An Antibody Fv Against a DUF1918 Domain Protein

A glutamate followed at once by two glycines is the most distinctive feature of this target site: a negative charge beside a stretch of backbone with no side chains to cover it. The target was a DUF1918 domain-containing protein from Streptosporangiaceae, and the binder was an antibody Fv with a heavy and a light chain. The structures and binding effects described here are plausible, but all were computed and none was measured. Residues are numbered sequentially along each chain, not by an antibody scheme.

Target sequence: MIPGQFTRRDQVAMRRAVVDGTPHRNTAVGEVIGGGHTVNHGTPYVLVCWPGPEGGTDAYHPDRLVRVQRDADGIPRATA

Starting Fv, heavy then light chain: VH: EVQLVESGGGLVQPGGSLRLSCAASGFTLRRFVMSWVRQAPGKGLEWVSVIMGTGRTDYADSVKGRFTISRHNSKNTLYLQMNSLRAEDTAVYYCARFKQGLDVWGQGTTVTVSS VL: DIVMTQSPSFLSASVGDRVTITCRASQGSIYEDLAWYQQKPGKAPKLLIYAASNLASGVPSRFSGSGSGTEFTLTISSLQPEDFATYYCQQYYNISSLTFGQGTKLEIK

Computed backbone of the complex, before any changes:
Amino acid sequence: MIPGQFTRRDQVAMRRAVVDGTPHRNTAVGEVIGGGHTVNHGTPYVLVCWPGPEGGTDAYHPDRLVRVQRDADGIPRATA
Amino acid sequence: EVQLVESGGGLVQPGGSLRLSCAASGFTLRRFVMSWVRQAPGKGLEWVSVIMGTGRTDYADSVKGRFTISRHNSKNTLYLQMNSLRAEDTAVYYCARFKQGLDVWGQGTTVTVSS
Amino acid sequence: DIVMTQSPSFLSASVGDRVTITCRASQGSIYEDLAWYQQKPGKAPKLLIYAASNLASGVPSRFSGSGSGTEFTLTISSLQPEDFATYYCQQYYNISSLTFGQGTKLEIK
């Protein structure tokens, strides 16, 4: 299982941008492509691929992420 | 176009040191998980090291304590500092970008450790 | 580290054959966090498949991947002369230890 109850293919955003801040249409939304625990200390991580020319792929602590869907205006919102 | 170009390989005596460079173009290196992978003559691919966007690093057991992966963000360049080199470190060294799998590879640079 | 074991290590086949290469993980499930690479002599590896079954950009449709958990396969549906190469699997379930299988050398009869 991917930490934080995330599933591969989930759409996610940084919690800081969507929950703690004000999201916009161009707020970054990435795809969960994996996750696990680090070898040394078992620290949980979620692997996220961010699309577009300013995108990338990196590992995040699950607490930094939130599952999202885009609303009718195209703005990513945390899902219930 | 996305490109990685390694340099810095050469002939070195056992116990010596080398620093490999990997120049990235067409993308921002810091936004990706980056890796070094090596291949000894006639052998398979061996993962060596990884660096995350956060700067966290990890190493294969065979090189831990001797090799250091790093990057210079403004130069968009990845490095591998190799110390206390051994004959078994002889290989072609590739840098590679992880996006979904290692999707971009350099051409490789050859390190030969020999008396 | 997660050890990846490929089978067979060496394979000889004719043009037009269907070829299957397997890869097994040493520990429990790595889910779909597996990639396949092709490497021709003197060249850098090329990504073929990611996430166990997704074809990388520009890869011919005769290549396919399947599996999840601990067992994975790469299939070439109709072998072409240019498919002579060595094939590697690689897990990225643990992004801090991106280990490869030992490789499968494919020769064309």

The glutamate is target Glu54, and the glycines are target Gly55 and Gly56. In the starting model, heavy Arg31 formed a salt bridge with Glu54, and heavy Phe32 lay against Gly56. Heavy Phe98 rested on target Leu47 and Thr57, heavy Gln100 on target Ile33 and Cys49. At the other edge, light Asp33 formed a salt bridge with target Arg8, while light Tyr93 and Ile95 reached target Tyr45. Each design below was compared with the incumbent, the best design up to that point.

1. The first design carried the substitution light tyrosine 93 to tryptophan, in the third light-chain loop. The tyrosine's backbone had hydrogen-bonded to target Tyr45. In silico, the substitution should raise affinity for the target, and the design became the incumbent. Trp93 made only slight contact with target Gly35 and Tyr45. Elsewhere, the heavy Arg31 salt bridge with Glu54 and the light Tyr31 contact with target Met1 were both absent. These contacts do not explain the predicted gain.

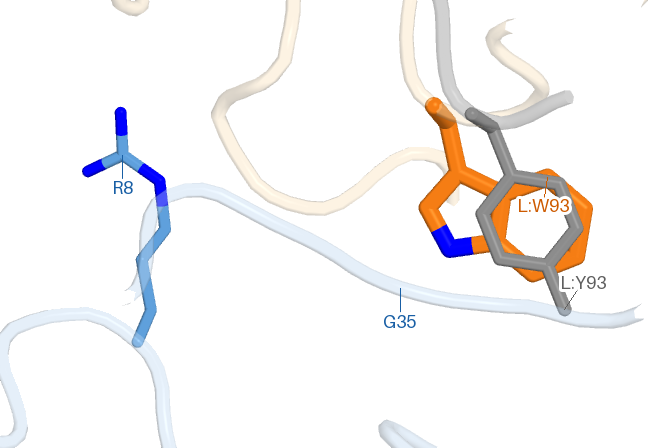
Light tyrosine 93 to tryptophan, shown with target Arg8 and Gly35; the old side chain is gray, the new one orange and the target's residues blue. The close-ups each come from a single predicted structure, whose polar contacts are dashed; the description keeps to bonds found in a majority of the models.

2. Next came light asparagine 94 to valine, one position along the same loop. The asparagine had touched target Val39 and Tyr45 lightly. The substitution was flagged as probably much looser than the incumbent, which was kept. The valine could not be placed against the target with confidence, so there were no new contacts to read. One possible reason is that valine gave up a polar side chain for a nonpolar one.

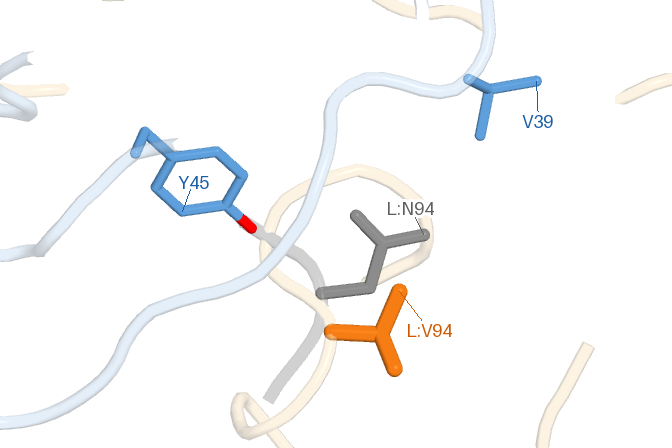
Light asparagine 94 to valine, with target Val39 and Tyr45.

3. This design changed heavy phenylalanine 32 to asparagine, in the first heavy-chain loop. The phenylalanine had lain against target Gly56. Once the substitution was made, the binder was predicted to grip the target far more loosely than the incumbent did, and it was set aside. No reliable placement of Asn32 emerged. Asparagine is smaller and more polar than phenylalanine, and probably covered the glycine surface less well.

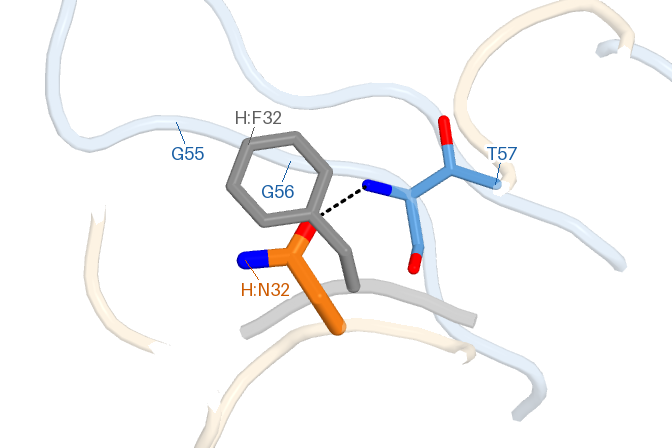
Heavy phenylalanine 32 to asparagine, with target Gly55, Gly56 and Thr57.

4. The substitution here was heavy arginine 56 to tyrosine, in the second heavy-chain loop. The arginine had rested on target Thr38. Against the incumbent, the change was predicted to leave a much better binder, and it was carried forward. Tyr56 itself made only light contact with target Thr38 and Thr43. Around it, the heavy Arg31 salt bridge with Glu54 was present again, heavy Val33 met target Asp58, and heavy Asp58 met target Asn40; heavy Gln100 lost its contact with target Cys49. The arginine's positive charge had no acidic partner among its contacts, so losing it may have cost little.

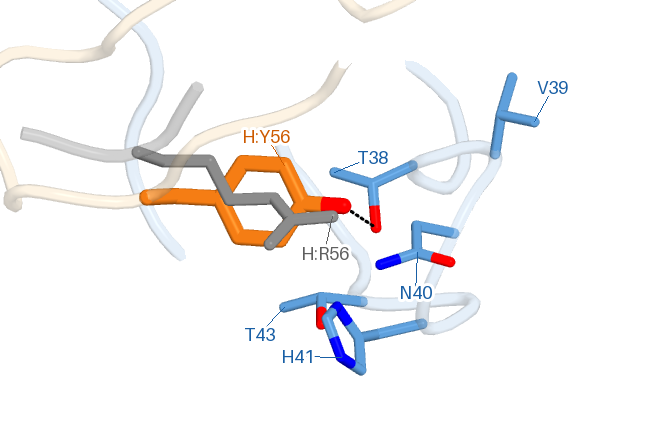
Heavy arginine 56 to tyrosine, with target Thr38, Val39, Asn40, His41 and Thr43.

5. Light tryptophan 93 was then returned to tyrosine. In the incumbent, the tryptophan lightly touched target Arg8, Gly35 and Tyr45. Introduced into this binder, the substitution was a neutral change for predicted binding, and the incumbent kept its tryptophan. Tyr93 touched the same three residues just as lightly. Both side chains are large and aromatic, which may be why they were interchangeable here.

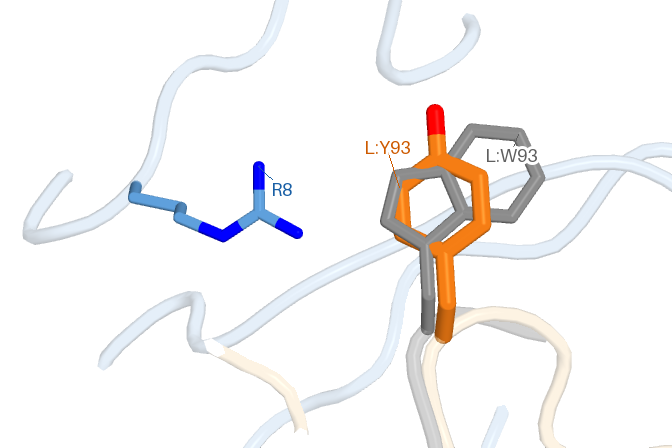
Light tryptophan 93 to tyrosine, with target Arg8.

6. Light serine 97 to glycine was the next substitution. The serine had made a slight contact with target Val39. In silico, the change should lower affinity for the target, and it was not kept. Gly97 held no lasting contact with the target. Glycine has no side chain to offer, which probably accounts for the lost touch.

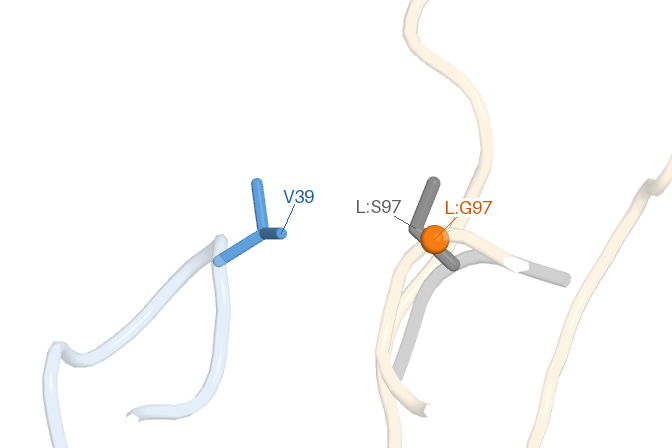
Light serine 97 to glycine, with target Val39.

7. Heavy phenylalanine 32 was changed again, this time to glutamate. As before, the phenylalanine lay against target Gly56. The substitution was flagged as probably far looser than the incumbent, which stood. The model gave no trustworthy position for Glu32. A charged side chain is a poor replacement for a nonpolar ring, and target Glu54 nearby carries the same negative charge.

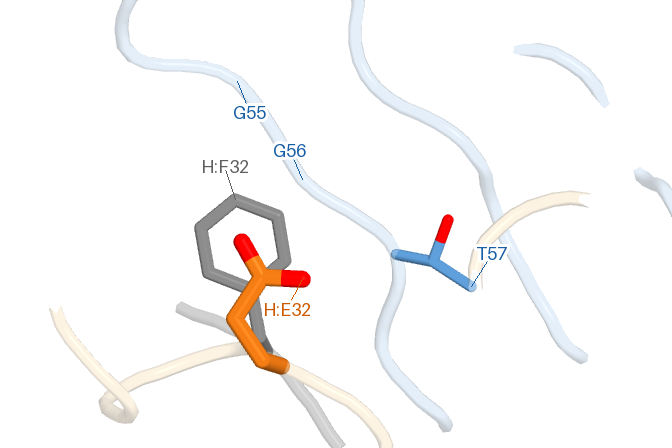
Heavy phenylalanine 32 to glutamate, with target Gly55, Gly56 and Thr57.

8. In the third heavy-chain loop, heavy glutamine 100 was changed to arginine. The glutamine had lain against target Ile33. Once the substitution was made, the binder was predicted to grip the target more tightly than the incumbent did, and this design took its place. Arg100 formed a salt bridge with target Glu31 and rested on both Ile33 and Cys49. The pairing of opposite charges, unavailable to neutral glutamine, is the likely reason.

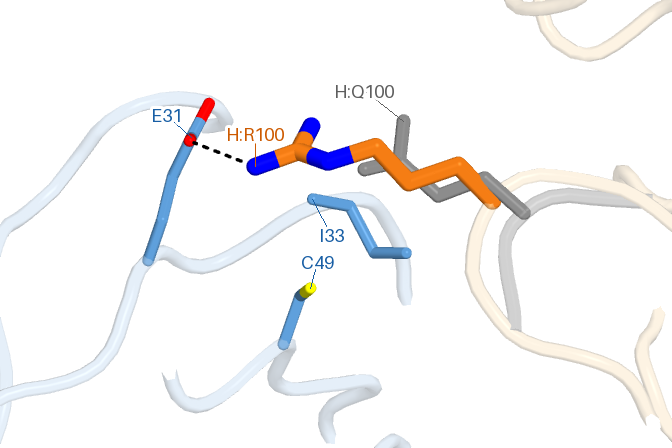
Heavy glutamine 100 to arginine, with target Glu31, Ile33 and Cys49.

9. Two substitutions came together: heavy phenylalanine 32 to threonine and heavy arginine 100 to asparagine. The phenylalanine had covered target Gly56, and the arginine had paired with Glu31 while touching Ile33 and Cys49. Against the incumbent, the pair was predicted to leave a much poorer binder, and neither change was kept. Thr32 grazed target Gly56, Thr57 and Asp58; Asn100 grazed Ile33, Cys49 and Thr57, without the salt bridge. Heavy Arg31 lost its contacts with Glu54 and its backbone pairing with target Thr57, although heavy Arg97 gained hydrogen bonds to the backbone of target Pro53 and Gly55 and heavy Phe98 reached Ile33. Loss of aromatic bulk and loss of charge could both have contributed; this design cannot separate them.

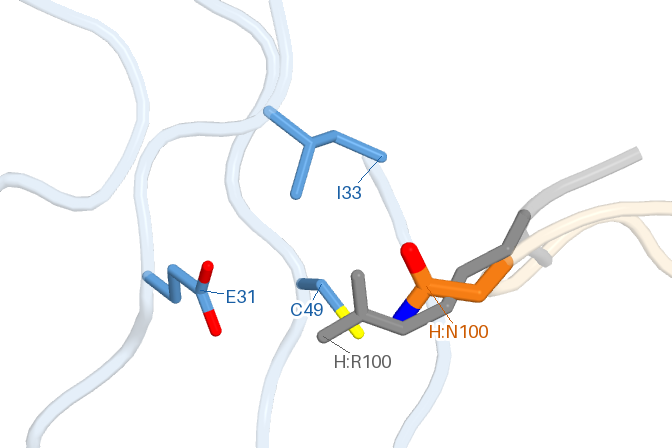
Heavy arginine 100 to asparagine, with target Glu31, Ile33 and Cys49.

10. Another pair followed: heavy phenylalanine 98 to methionine and heavy lysine 99 to serine. The phenylalanine had rested on target Leu47 and Thr57, while the lysine's backbone had hydrogen-bonded to Thr57. Introduced into this binder, the pair was a large setback for predicted binding, and the incumbent stayed. Met98 touched Leu47 and Thr57 only lightly. Ser99 still hydrogen-bonded with Thr57, but light Asn94 lost a hydrogen bond to the backbone of target His37. Methionine lacks an aromatic ring, a possible cause, though the two changes were not tested apart.

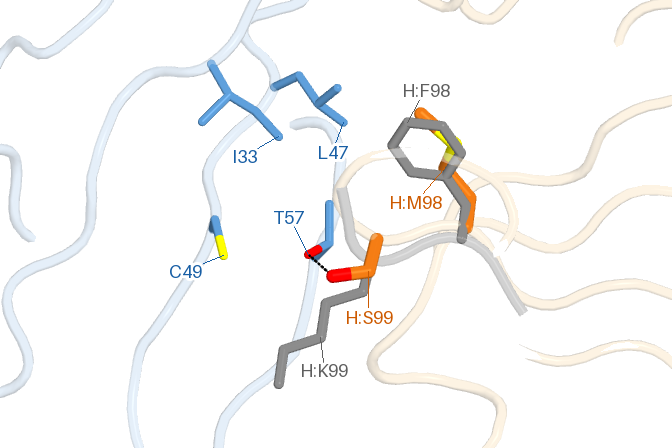
Heavy phenylalanine 98 to methionine and heavy lysine 99 to serine, with target Ile33, Leu47, Cys49 and Thr57.

11. Light tryptophan 93 to tyrosine was tried once more, now with heavy Arg100 in place. The tryptophan still lightly touched target Arg8, Gly35 and Tyr45. In silico, the substitution should not alter affinity for the target, and tryptophan was retained. Tyr93 kept those light touches and added one to target Met1. Again, one large aromatic side chain seemed to serve as well as the other.

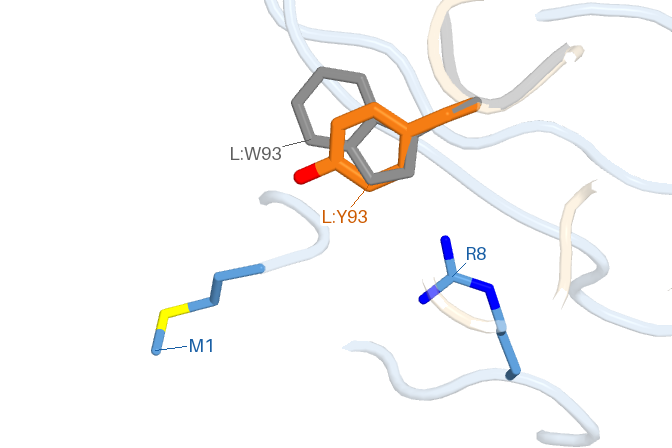
Light tryptophan 93 to tyrosine, with target Met1 and Arg8.

12. Heavy phenylalanine 98 was now changed alone, to isoleucine. The phenylalanine still rested on target Leu47 and Thr57. The substitution was flagged as probably far looser than the incumbent, which was kept. Ile98 grazed Thr57 and no longer reached Leu47. Heavy Phe32 gained contact with Thr57, and light Tyr31 regained contact with target Met1, including a hydrogen bond to its backbone, but these did not rescue the prediction. Isoleucine is nonpolar too, so the smaller size and missing ring are the likelier problem.

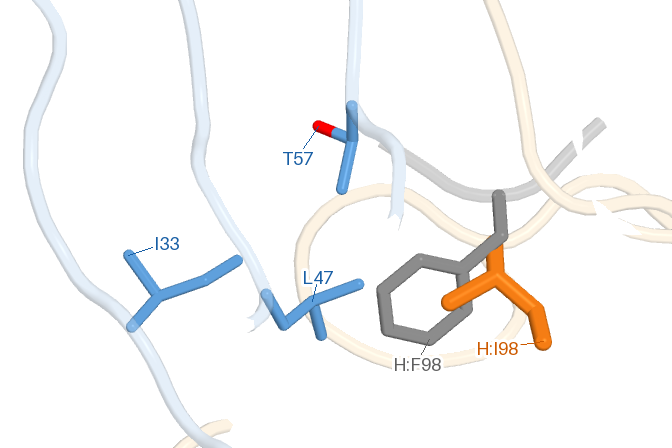
Heavy phenylalanine 98 to isoleucine, with target Ile33, Leu47 and Thr57.

13. This design combined heavy arginine 31 to asparagine with heavy methionine 52 to asparagine. The arginine's side chain had lain along Glu54 and hydrogen-bonded to its backbone, while the arginine's own backbone paired with target Thr57. The methionine had rested on target Ala59. Once both substitutions were made, the binder was predicted to grip the target far more loosely than the incumbent did, and both were dropped. Asn31 kept only the backbone pairing; Asn52 gained a hydrogen bond to target Asp58. Heavy Phe32 reached Gly55, but heavy Val33, heavy Asp58 and light Asn94 each lost a contact. Asparagine 31 is shorter and uncharged, a plausible weakness beside Glu54, but the share due to either change is unknown.

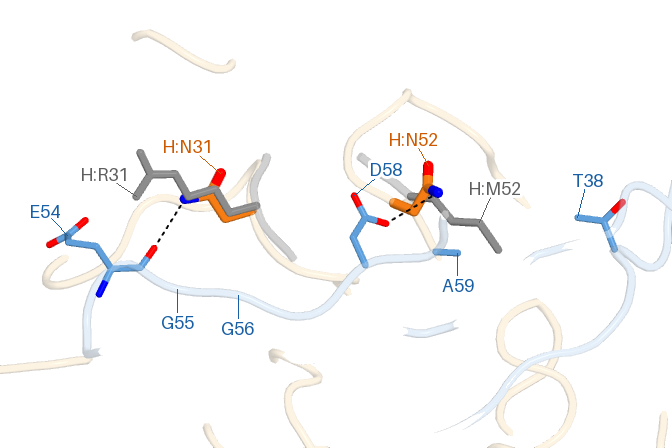
Heavy arginine 31 to asparagine and heavy methionine 52 to asparagine, with target Thr38, Glu54, Gly55, Gly56, Asp58 and Ala59.

14. Heavy threonine 54 and heavy tyrosine 56 were both changed to serine. The threonine had lightly touched target Asp58, Ala59 and Arg64, and the tyrosine had rested on target Thr38 and His41. Against the incumbent, the pair was predicted to leave a better binder, and both serines were carried forward. Ser54 touched only target Asp58, while Ser56 hydrogen-bonded to target Asn40. Heavy Met52 now met Thr38, the backbone of heavy Thr57 hydrogen-bonded to Asn40, and the side chain of heavy Asp58 to the backbone of target Val39. The small, polar serine 56 may have suited this polar edge, but the gain belongs to the pair.

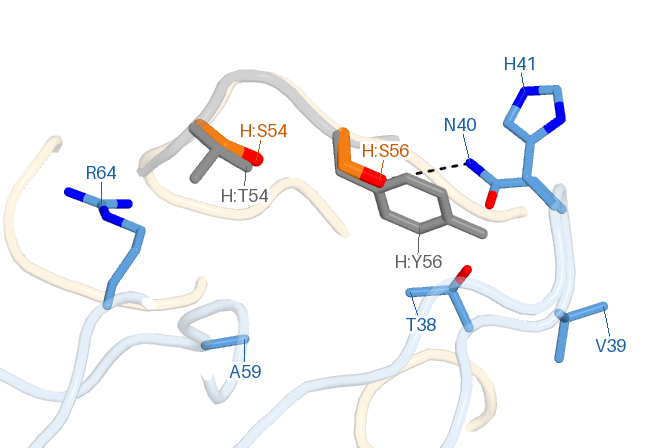
Heavy tyrosine 56 to serine and heavy threonine 54 to serine, with target Thr38, Val39, Asn40, His41, Ala59 and Arg64.

15. Heavy serine 56 to phenylalanine was combined with heavy arginine 100 to asparagine. The serine had hydrogen-bonded to target Asn40; the arginine had paired with Glu31 and rested on Ile33 and Cys49. Introduced into this binder, the pair was a severe setback for predicted binding, and the incumbent was unchanged. Phe56 lay against target Thr43, and Asn100 only grazed Ile33. The heavy Met52 contact with Thr38 and the heavy Thr57 hydrogen bond to Asn40 also disappeared. Losing the charge pair with Glu31 is a likely contributor, but the phenylalanine may have added to the damage.

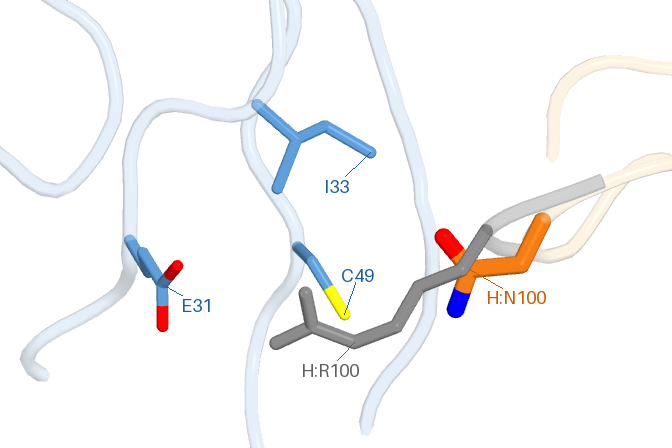
Heavy arginine 100 to asparagine, with target Glu31, Ile33 and Cys49.

16. The substitution here was heavy aspartate 58 to valine. The aspartate's side chain had hydrogen-bonded to the backbone of target Val39 and Asn40 and lain against both. In silico, the change should not alter affinity for the target, and the aspartate was kept. Val58 still rested on Asn40, and light Ser97 moved onto Val39, while heavy Met52 lost Thr38. The remaining and new contacts may have offset the lost hydrogen bonds.

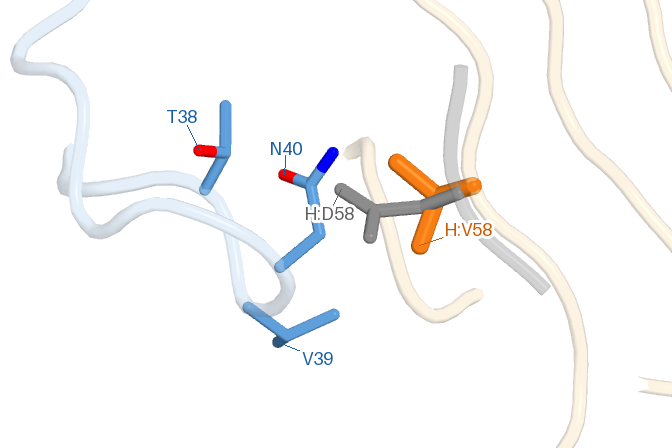
Heavy aspartate 58 to valine, with target Thr38, Val39 and Asn40.

The best design overall was therefore the fourteenth, with light Trp93 and heavy Ser54, Ser56 and Arg100. It was predicted to bind far better than the starting Fv.

Final Fv, heavy then light chain: VH: EVQLVESGGGLVQPGGSLRLSCAASGFTLRRFVMSWVRQAPGKGLEWVSVIMGSGSTDYADSVKGRFTISRHNSKNTLYLQMNSLRAEDTAVYYCARFKRGLDVWGQGTTVTVSS VL: DIVMTQSPSFLSASVGDRVTITCRASQGSIYEDLAWYQQKPGKAPKLLIYAASNLASGVPSRFSGSGSGTEFTLTISSLQPEDFATYYCQQYWNISSLTFGQGTKLEIK

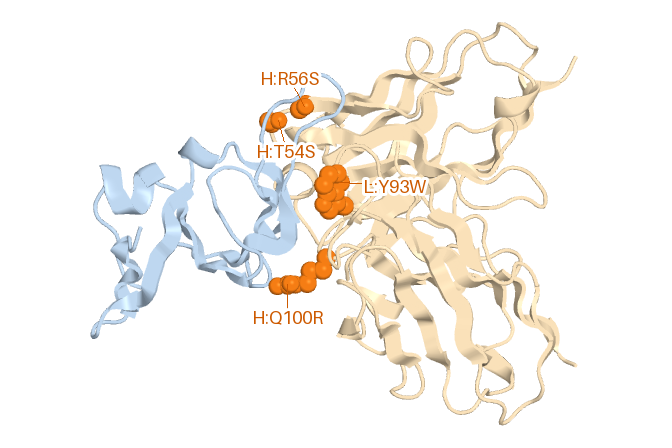
The whole final complex, with the target in pale blue, the binder in pale orange and the side chains that differ from the start as orange spheres.

What the predictions favored was, first, an aromatic side chain at two heavy-chain positions. Phe32, over Gly56, did not tolerate asparagine or glutamate, and threonine failed in a pair. Phe98, against Leu47 and Thr57, did not tolerate isoleucine, and methionine failed in a pair. Small, polar or charged replacements at 32, and nonaromatic ones at 98, are best avoided.

Second, they favored a positive charge at heavy 100, facing target Glu31: arginine improved on glutamine by itself, and both designs with asparagine there fell far behind, though each carried a second change. Arginine at heavy 31, beside Glu54, also appears worth keeping, with the caution that it was altered only together with Met52.

Near target Thr38 and Asn40, heavy 56 favored tyrosine over arginine, then serine over tyrosine when Thr54 changed too; phenylalanine there remains doubtful. On the light chain, Asn94 and Ser97 each looked worth keeping, on the strength of one substitution apiece. Light 93 accepted tyrosine or tryptophan, and heavy 58 accepted aspartate or valine, so neither position promises much from those exchanges.